Researcher: The target is the sigma 54 modulation protein/ribosomal protein S30EA from Ferrimonas.

Target sequence: MRIEITSKPVSVTDSIRHRVHAKFDKLARHDVPLLNPHVMIDKEGQEYQVEATVAVPSGQLVATGQHQDMHVAINQMGQKLERQLVKLAAKETARRHDRTNQVAAEADEAIEAAEDAA

Starting nanobody, numbered sequentially along the chain: QVQLQESGGGLVQPGGSLRLSCSASGSSFIPFLMGWYRQALGKQRELVANINSSGIPGYIDSVKGRFTISRDNAKNMVYLQMNSLKPEDTAVYFCNAFNPRGSFRGPRGSYWGQGTQVTVSS

Computed backbone of the complex, before any changes:
Amino acid sequence: MRIEITSKPVSVTDSIRHRVHAKFDKLARHDVPLLNPHVMIDKEGQEYQVEATVAVPSGQLVATGQHQDMHVAINQMGQKLERQLVKLAAKETARRHDRTNQVAAEADEAIEAAEDAA
Amino acid sequence: QVQLQESGGGLVQPGGSLRLSCSASGSSFIPFLMGWYRQALGKQRELVANINSSGIPGYIDSVKGRFTISRDNAKNMVYLQMNSLKPEDTAVYFCNAFNPRGSFRGPRGSYWGQGTQVTVSS
């Protein structure tokens, strides 16, 4: 999976690339298309901020991690994103039994997930 | 705030081509993830293609090799070139701009256009 990684404060090492790719490879197993994953790494004071965004069929997912250890921040981001994917996969299964338009529900869920990630 | 306006939809025969355009106004979209979604009658909206701020495209499998997304940051335009069109491509196509940071006049979130109808029929 191609993942764009942007880091303003540090060079993106092979170790960072490997950990980010491993997280997204695990996420891809949830059988939800993931288009144009982007991980932004920033540092504010002594803490790294790692933010992932990725397009899924129902919209966008955003997840963040924040920690003075880069690898912990990446793990936090990955765990939050996985929780959102599991939640979306469960909703998609329920929707297949209901033919009503769920666009408003999907929008509310995406907003809720973004707030949770903040 | 970003306002999006789609154009270029229409009626086309199977095997034909269309080029959709999305014009962004109100603000620059350069930092945004831009995308095209579609919604067929009686179905949920689905992602078709997107293109990040660096110009890297992504496609769902059913359109890969037939559709090409591109962006012109100087003109605030996003395009979807649709070739080898099939009846199953019939849908309303929506342009989407996603602001991941709220670094601009809007909060973190999505902006949507009104949609343009694409109909592929004999």

All structures and binding effects here are predictions from modelled interfaces, not measurements.

What does F98D do?

Modeller: It is predicted to diminish binding. In the binder's CDR3, Phe98 lies against the target's Thr53, Gln60 and Val62. Aspartate hydrogen-bonds to Gln60 but leaves the other two, so this patch probably prefers a nonpolar cover.

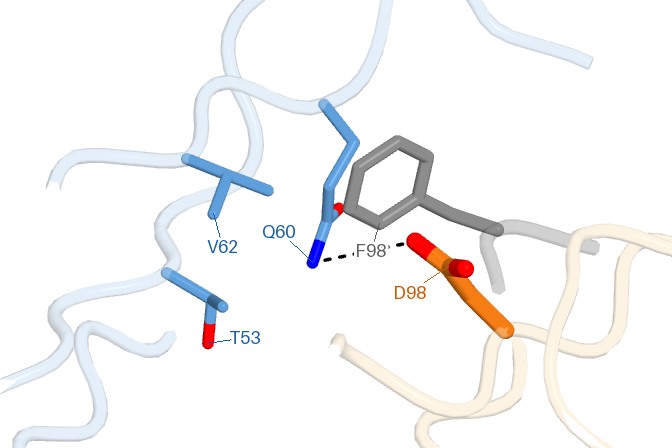
F98D beside target Thr53, Gln60 and Val62, with the old side chain gray, the new one orange and target residues blue. Dashes in these pictures mark polar contacts in a single prediction; the text goes by what most predictions agree on, which may be fewer bonds.

Researcher: And I51Y, in CDR2?

Modeller: It is predicted to be neutral. Isoleucine only grazes target Asn36, and tyrosine adds just a brush with Gln60. The binder shifts, trading contacts around target Asn36 and Arg2 for others at Thr53 and His38.

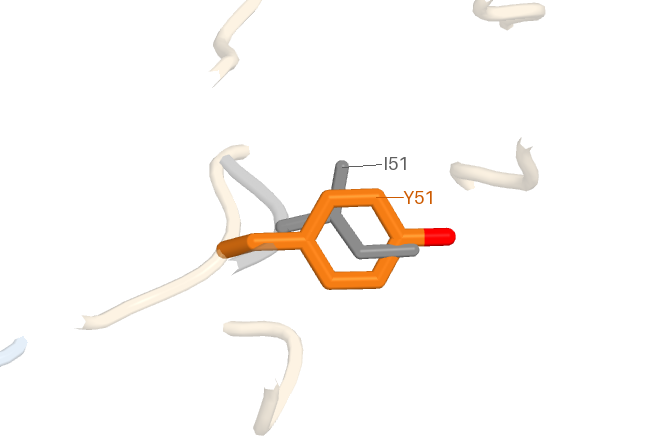
I51Y, with the old binder laid onto the new pose.

Researcher: What about S54N?

Modeller: The modelled interaction is about as strong. Both serine and asparagine hydrogen-bond from CDR2 to target Glu4, so either small polar group seems to serve.

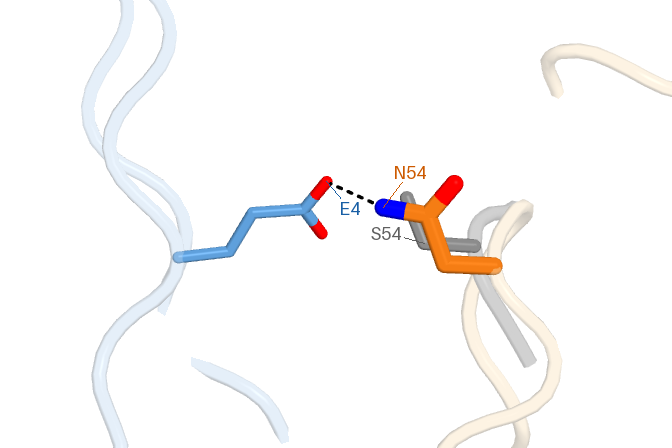
S54N beside target Glu4.

Researcher: How does N50M fare?

Modeller: It gives a large predicted loss. Asn50, in CDR2, hydrogen-bonds to target Asn36 and the backbone of Leu35. The mutant has no reliable pose, but methionine's longer, nonpolar side chain probably cannot replace that polar fit.

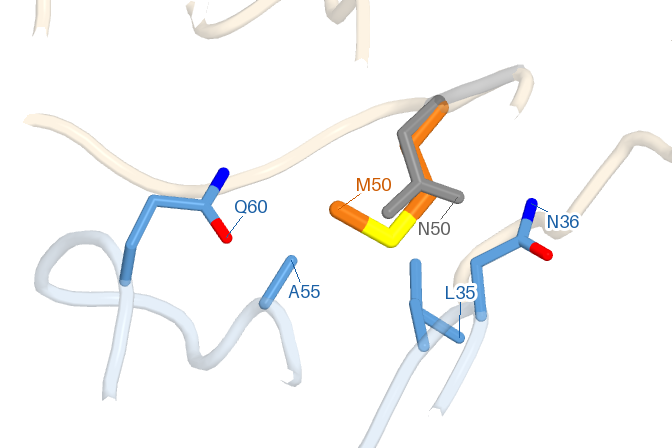
N50M laid onto the earlier pose, near target Leu35 and Asn36.

Researcher: What happens with F98L?

Modeller: Predicted binding holds level. In a shifted pose, leucine keeps target Gln60 and Val62 and exchanges Thr53 for Leu61. Set beside aspartate, this suggests that nonpolar character matters more than the ring.

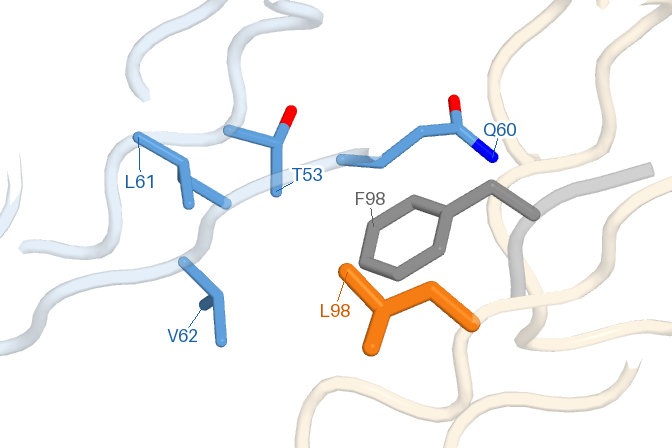
F98L with target Thr53, Gln60, Leu61 and Val62.

Researcher: And I51V+G58F+F98M+R108K?

Modeller: That is expected to hurt badly, and no dependable pose emerges. In CDR2, Ile51 and Gly58 only skimmed the target. In CDR3, Phe98 covered its patch and Arg108 formed a salt bridge with target Glu51. No single mutation can be blamed.

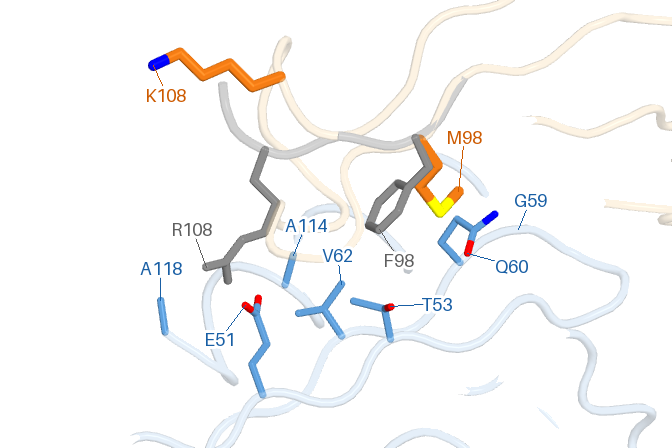
F98M and R108K laid onto the earlier pose, near target Glu51, Thr53, Gln60 and Val62.

Researcher: What does L33I do in CDR1?

Modeller: It is predicted to be deleterious. Leucine rests on target Asn36, whereas isoleucine meets Thr53, and the binder's Asn50 and Asn52 lose hydrogen bonds to the Leu35–Asn36 loop. Branching nearer the backbone may fit poorly, though F98L shed those bonds without penalty.

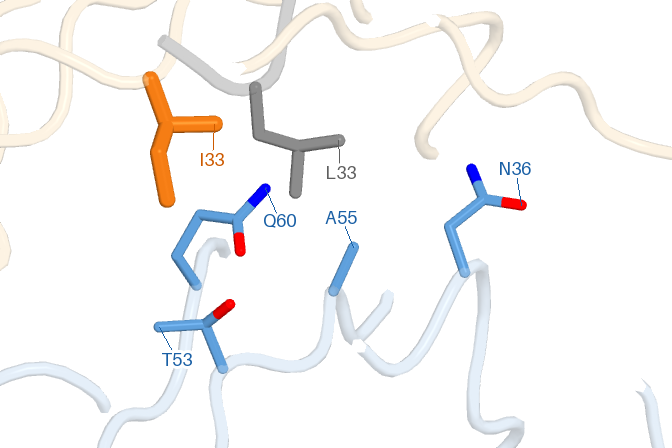
L33I near target Asn36 and Thr53.

Researcher: And L33W?

Modeller: The modelled interaction gets weaker, and the pose is uncertain. Tryptophan may be too bulky for leucine's place against target Asn36, which again suggests that shape matters here.

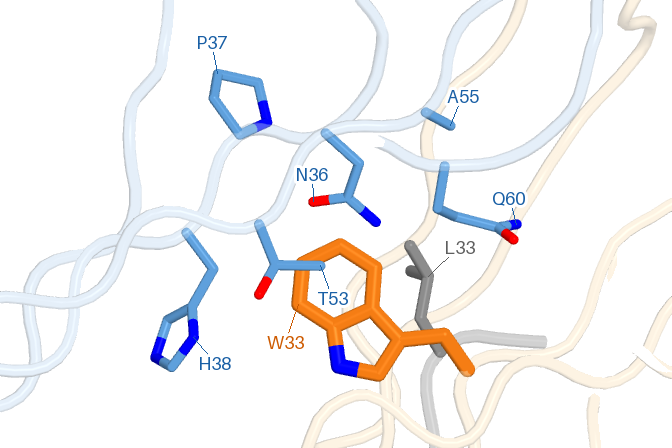
L33W near target Asn36, Pro37 and His38.

Researcher: What about G58E?

Modeller: It is predicted to diminish binding sharply, leaving no trustworthy pose. The binder's Gly58 sits just off target Leu35 and Asn36, where there may be little room for a long, charged side chain.

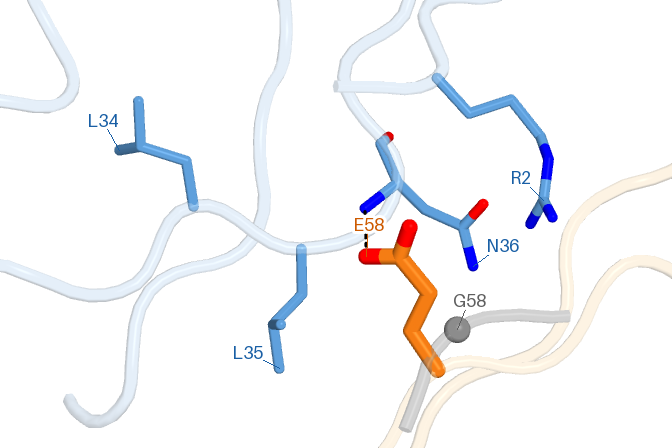
G58E near target Leu35 and Asn36.

Researcher: How about N50S+I56R+P57V+Y59S, all in CDR2?

Modeller: A large predicted loss, with no settled pose. Pro57 and Tyr59 were peripheral, but Asn50 held the target's loop, and Ile56 lay against target Arg2 while its backbone bonded to Asn36. Shortening Asn50 or placing arginine near Arg2 could each contribute.

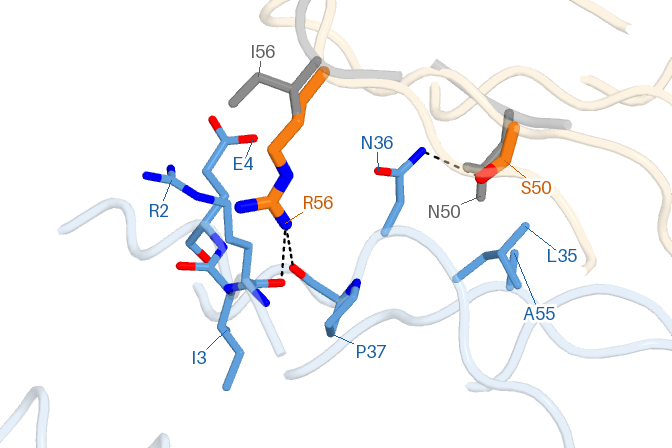
I56R and N50S near target Arg2, Leu35 and Asn36.

Researcher: And Y59R?

Modeller: It is predicted to boost binding and becomes the working design. The pose shifts, but both side chains merely brush target Leu35 from CDR2, so the contacts do not explain the gain.

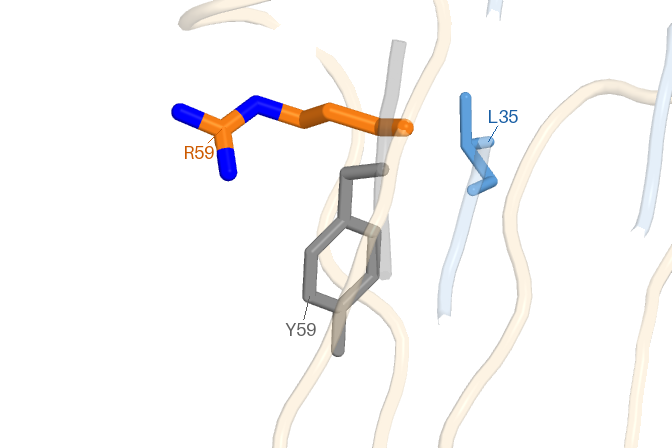
Y59R beside target Leu35.

Researcher: What does N99T do on that background?

Modeller: It is expected to make no real difference and is not kept. Neither residue makes lasting contact with the target from this CDR3 position.

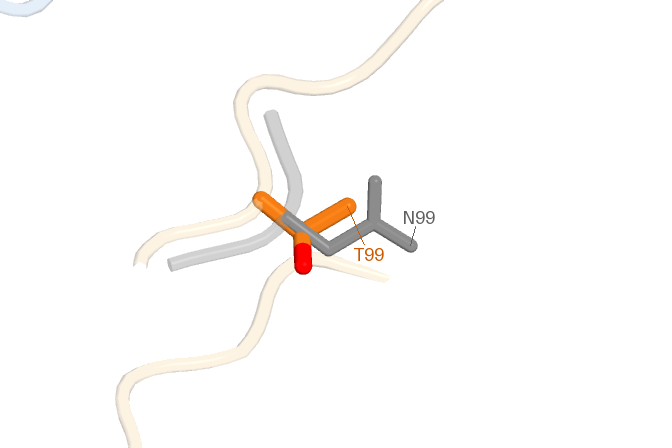
Close-up of N99T.

Researcher: And N50S+F98W+S103H+F104Y?

Modeller: The modelled interaction gets much weaker, with no credible pose. Besides Asn50 and Phe98, this alters CDR3's marginal Ser103 and its Phe104, which lay on target Met40, Gln49 and Glu51. Every replacement of Asn50 so far accompanies a large loss, making it a suspect, though N50S is never isolated.

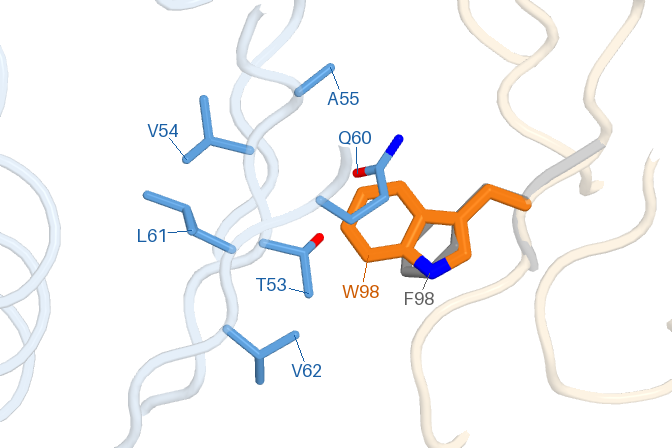
F98W laid onto the earlier pose, near target Thr53, Gln60 and Val62.

Researcher: What about G102S, in CDR3?

Modeller: It is predicted to be beneficial and joins Y59R in the working design. Glycine grazed target Met40, and serine also brushes Thr6 and Lys8. The binder's framework Tyr37 gains contacts with target Pro57 and the Gly59 backbone, while its Leu33 and Leu47 lose some. Serine may restrict the loop's flexibility, since its own contacts are faint.

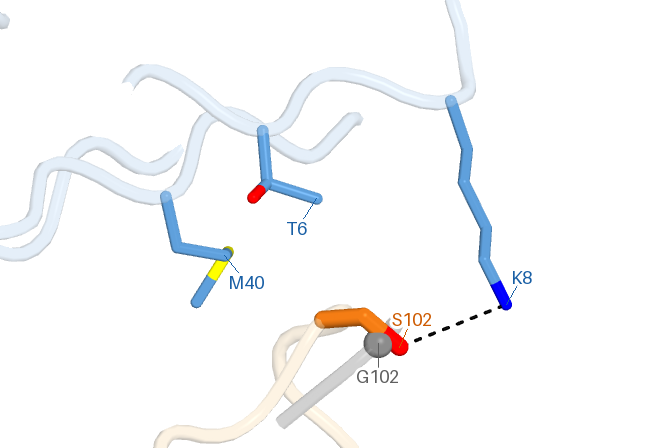
G102S near target Thr6, Lys8 and Met40.

Researcher: How does G58A+F98I+R101T+R105S compare?

Modeller: It is predicted to be neutral, so the working design stays. The pose shifts, with the binder's Ala58 against target Leu35 and its Ile98 against Ala55 and Gln60. CDR3 loses the salt bridges from Arg101 to target Glu51 and from Arg105 to Glu44. Either they are dispensable or the new packing compensates.

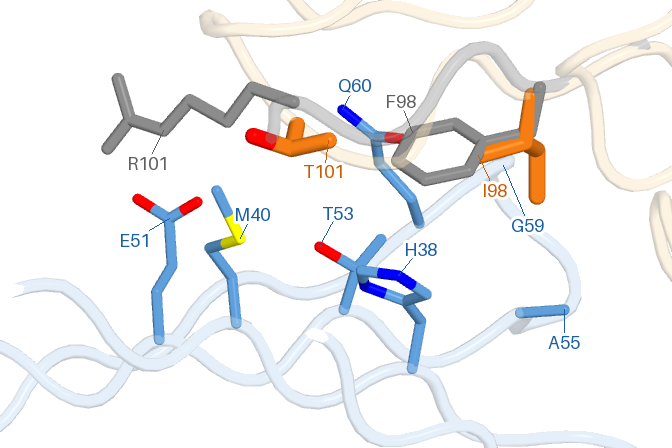
F98I and R101T near target Met40, Glu51, Ala55 and Gln60.

Researcher: And S102R+R105S+R108S+S110N, all in CDR3?

Modeller: That is predicted to be strongly deleterious. The salt bridges to target Glu44 and Glu51 from positions 105 and 108 vanish. In a shifted pose, the binder's Arg102, Ser105 and Ser108 meet Glu109 near the target's C-terminus, while Asn110 reaches Gly59 and Gln60. Since R105S was tolerated in another combination, losing Arg108 or adding Arg102 seems likelier to matter.

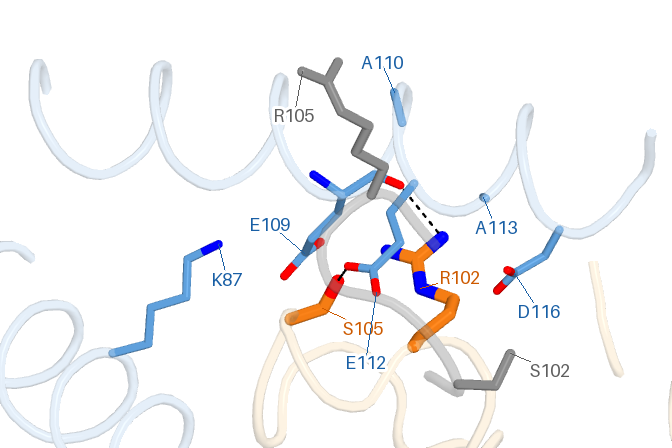
S102R and R105S near target Glu109 and Glu112, with the old binder laid onto the new pose.

Researcher: What does S53G do?

Modeller: Predicted binding is essentially unchanged. This CDR2 serine only skimmed target Glu4, so glycine probably gives up little, although the binder's Phe104 rearranges its contacts.

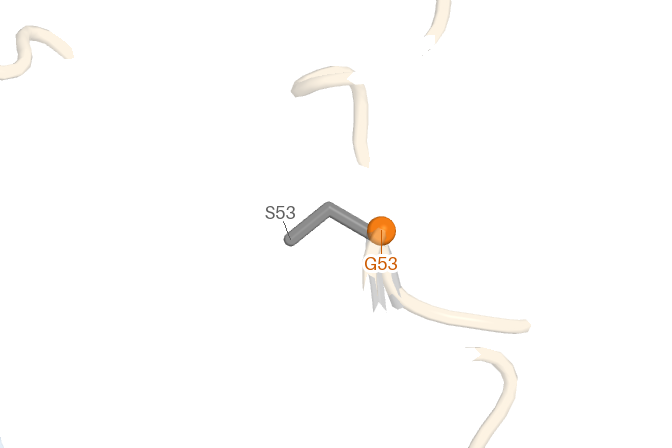
S53G, with the old binder laid onto the new pose.

Researcher: And S53D+N99T+F104W+G106E?

Modeller: It is expected to help and becomes the working design. Like phenylalanine, the binder's Trp104 lies on target Asp42 and Gln49 and bonds to Asp42 through its backbone, but its larger ring also reaches Thr64. The other three make no lasting contact. The pose shifts, bringing CDR1's Phe32 onto target Glu4 and His38, while the binder's Tyr37 and Asn50 lose backbone partners. Tryptophan is a plausible contributor, but is not isolated.

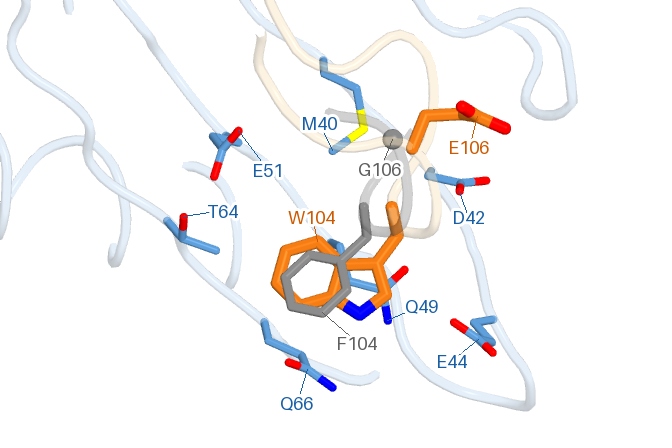
F104W and G106E near target Asp42, Gln49 and Thr64.

Researcher: Which design is best overall?

Modeller: That one, carrying S53D+Y59R+N99T+G102S+F104W+G106E. It shows a large predicted gain over the start, with a confidently modelled interface.

Its sequence: QVQLQESGGGLVQPGGSLRLSCSASGSSFIPFLMGWYRQALGKQRELVANINDSGIPGRIDSVKGRFTISRDNAKNMVYLQMNSLKPEDTAVYFCNAFTPRSSWREPRGSYWGQGTQVTVSS

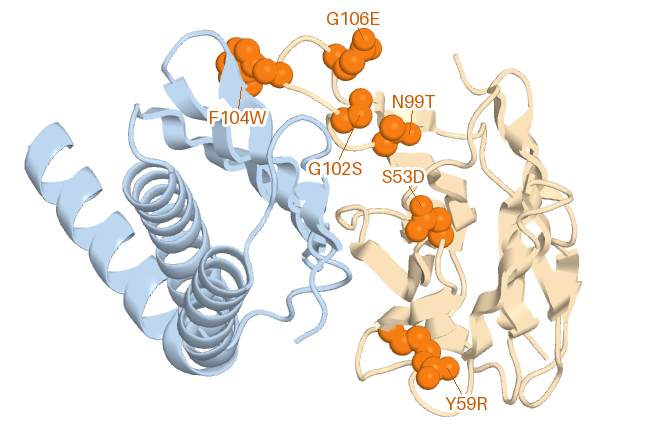
The final complex, with the target pale blue, the binder pale orange and side chains that differ from the start as orange spheres.

Researcher: What does this target want from a binder?

Modeller: Around the target's Leu35–Asn36 loop, the predictions favor a close fit: leucine at binder position 33, hydrogen bonds from Asn50, Asn52 and the Ile56 backbone, and glycine or perhaps alanine at 58. Framework Tyr37 and Leu47 add packing on target Gly59 and Pro57.

On the target's strands, they favor a nonpolar residue at binder position 98, over Thr53 and Gln60, and a large aromatic at 104, by Asp42, Gln49 and Thr64. The binder's Arg101, Arg105 and Arg108 complement target Glu51 and Glu44, though the first two appear replaceable. Arg59 and Ser102 each bring a predicted gain with little direct contact.

The predictions argue against aspartate at 98, glutamate at 58, isoleucine or tryptophan at 33, and replacing Asn50.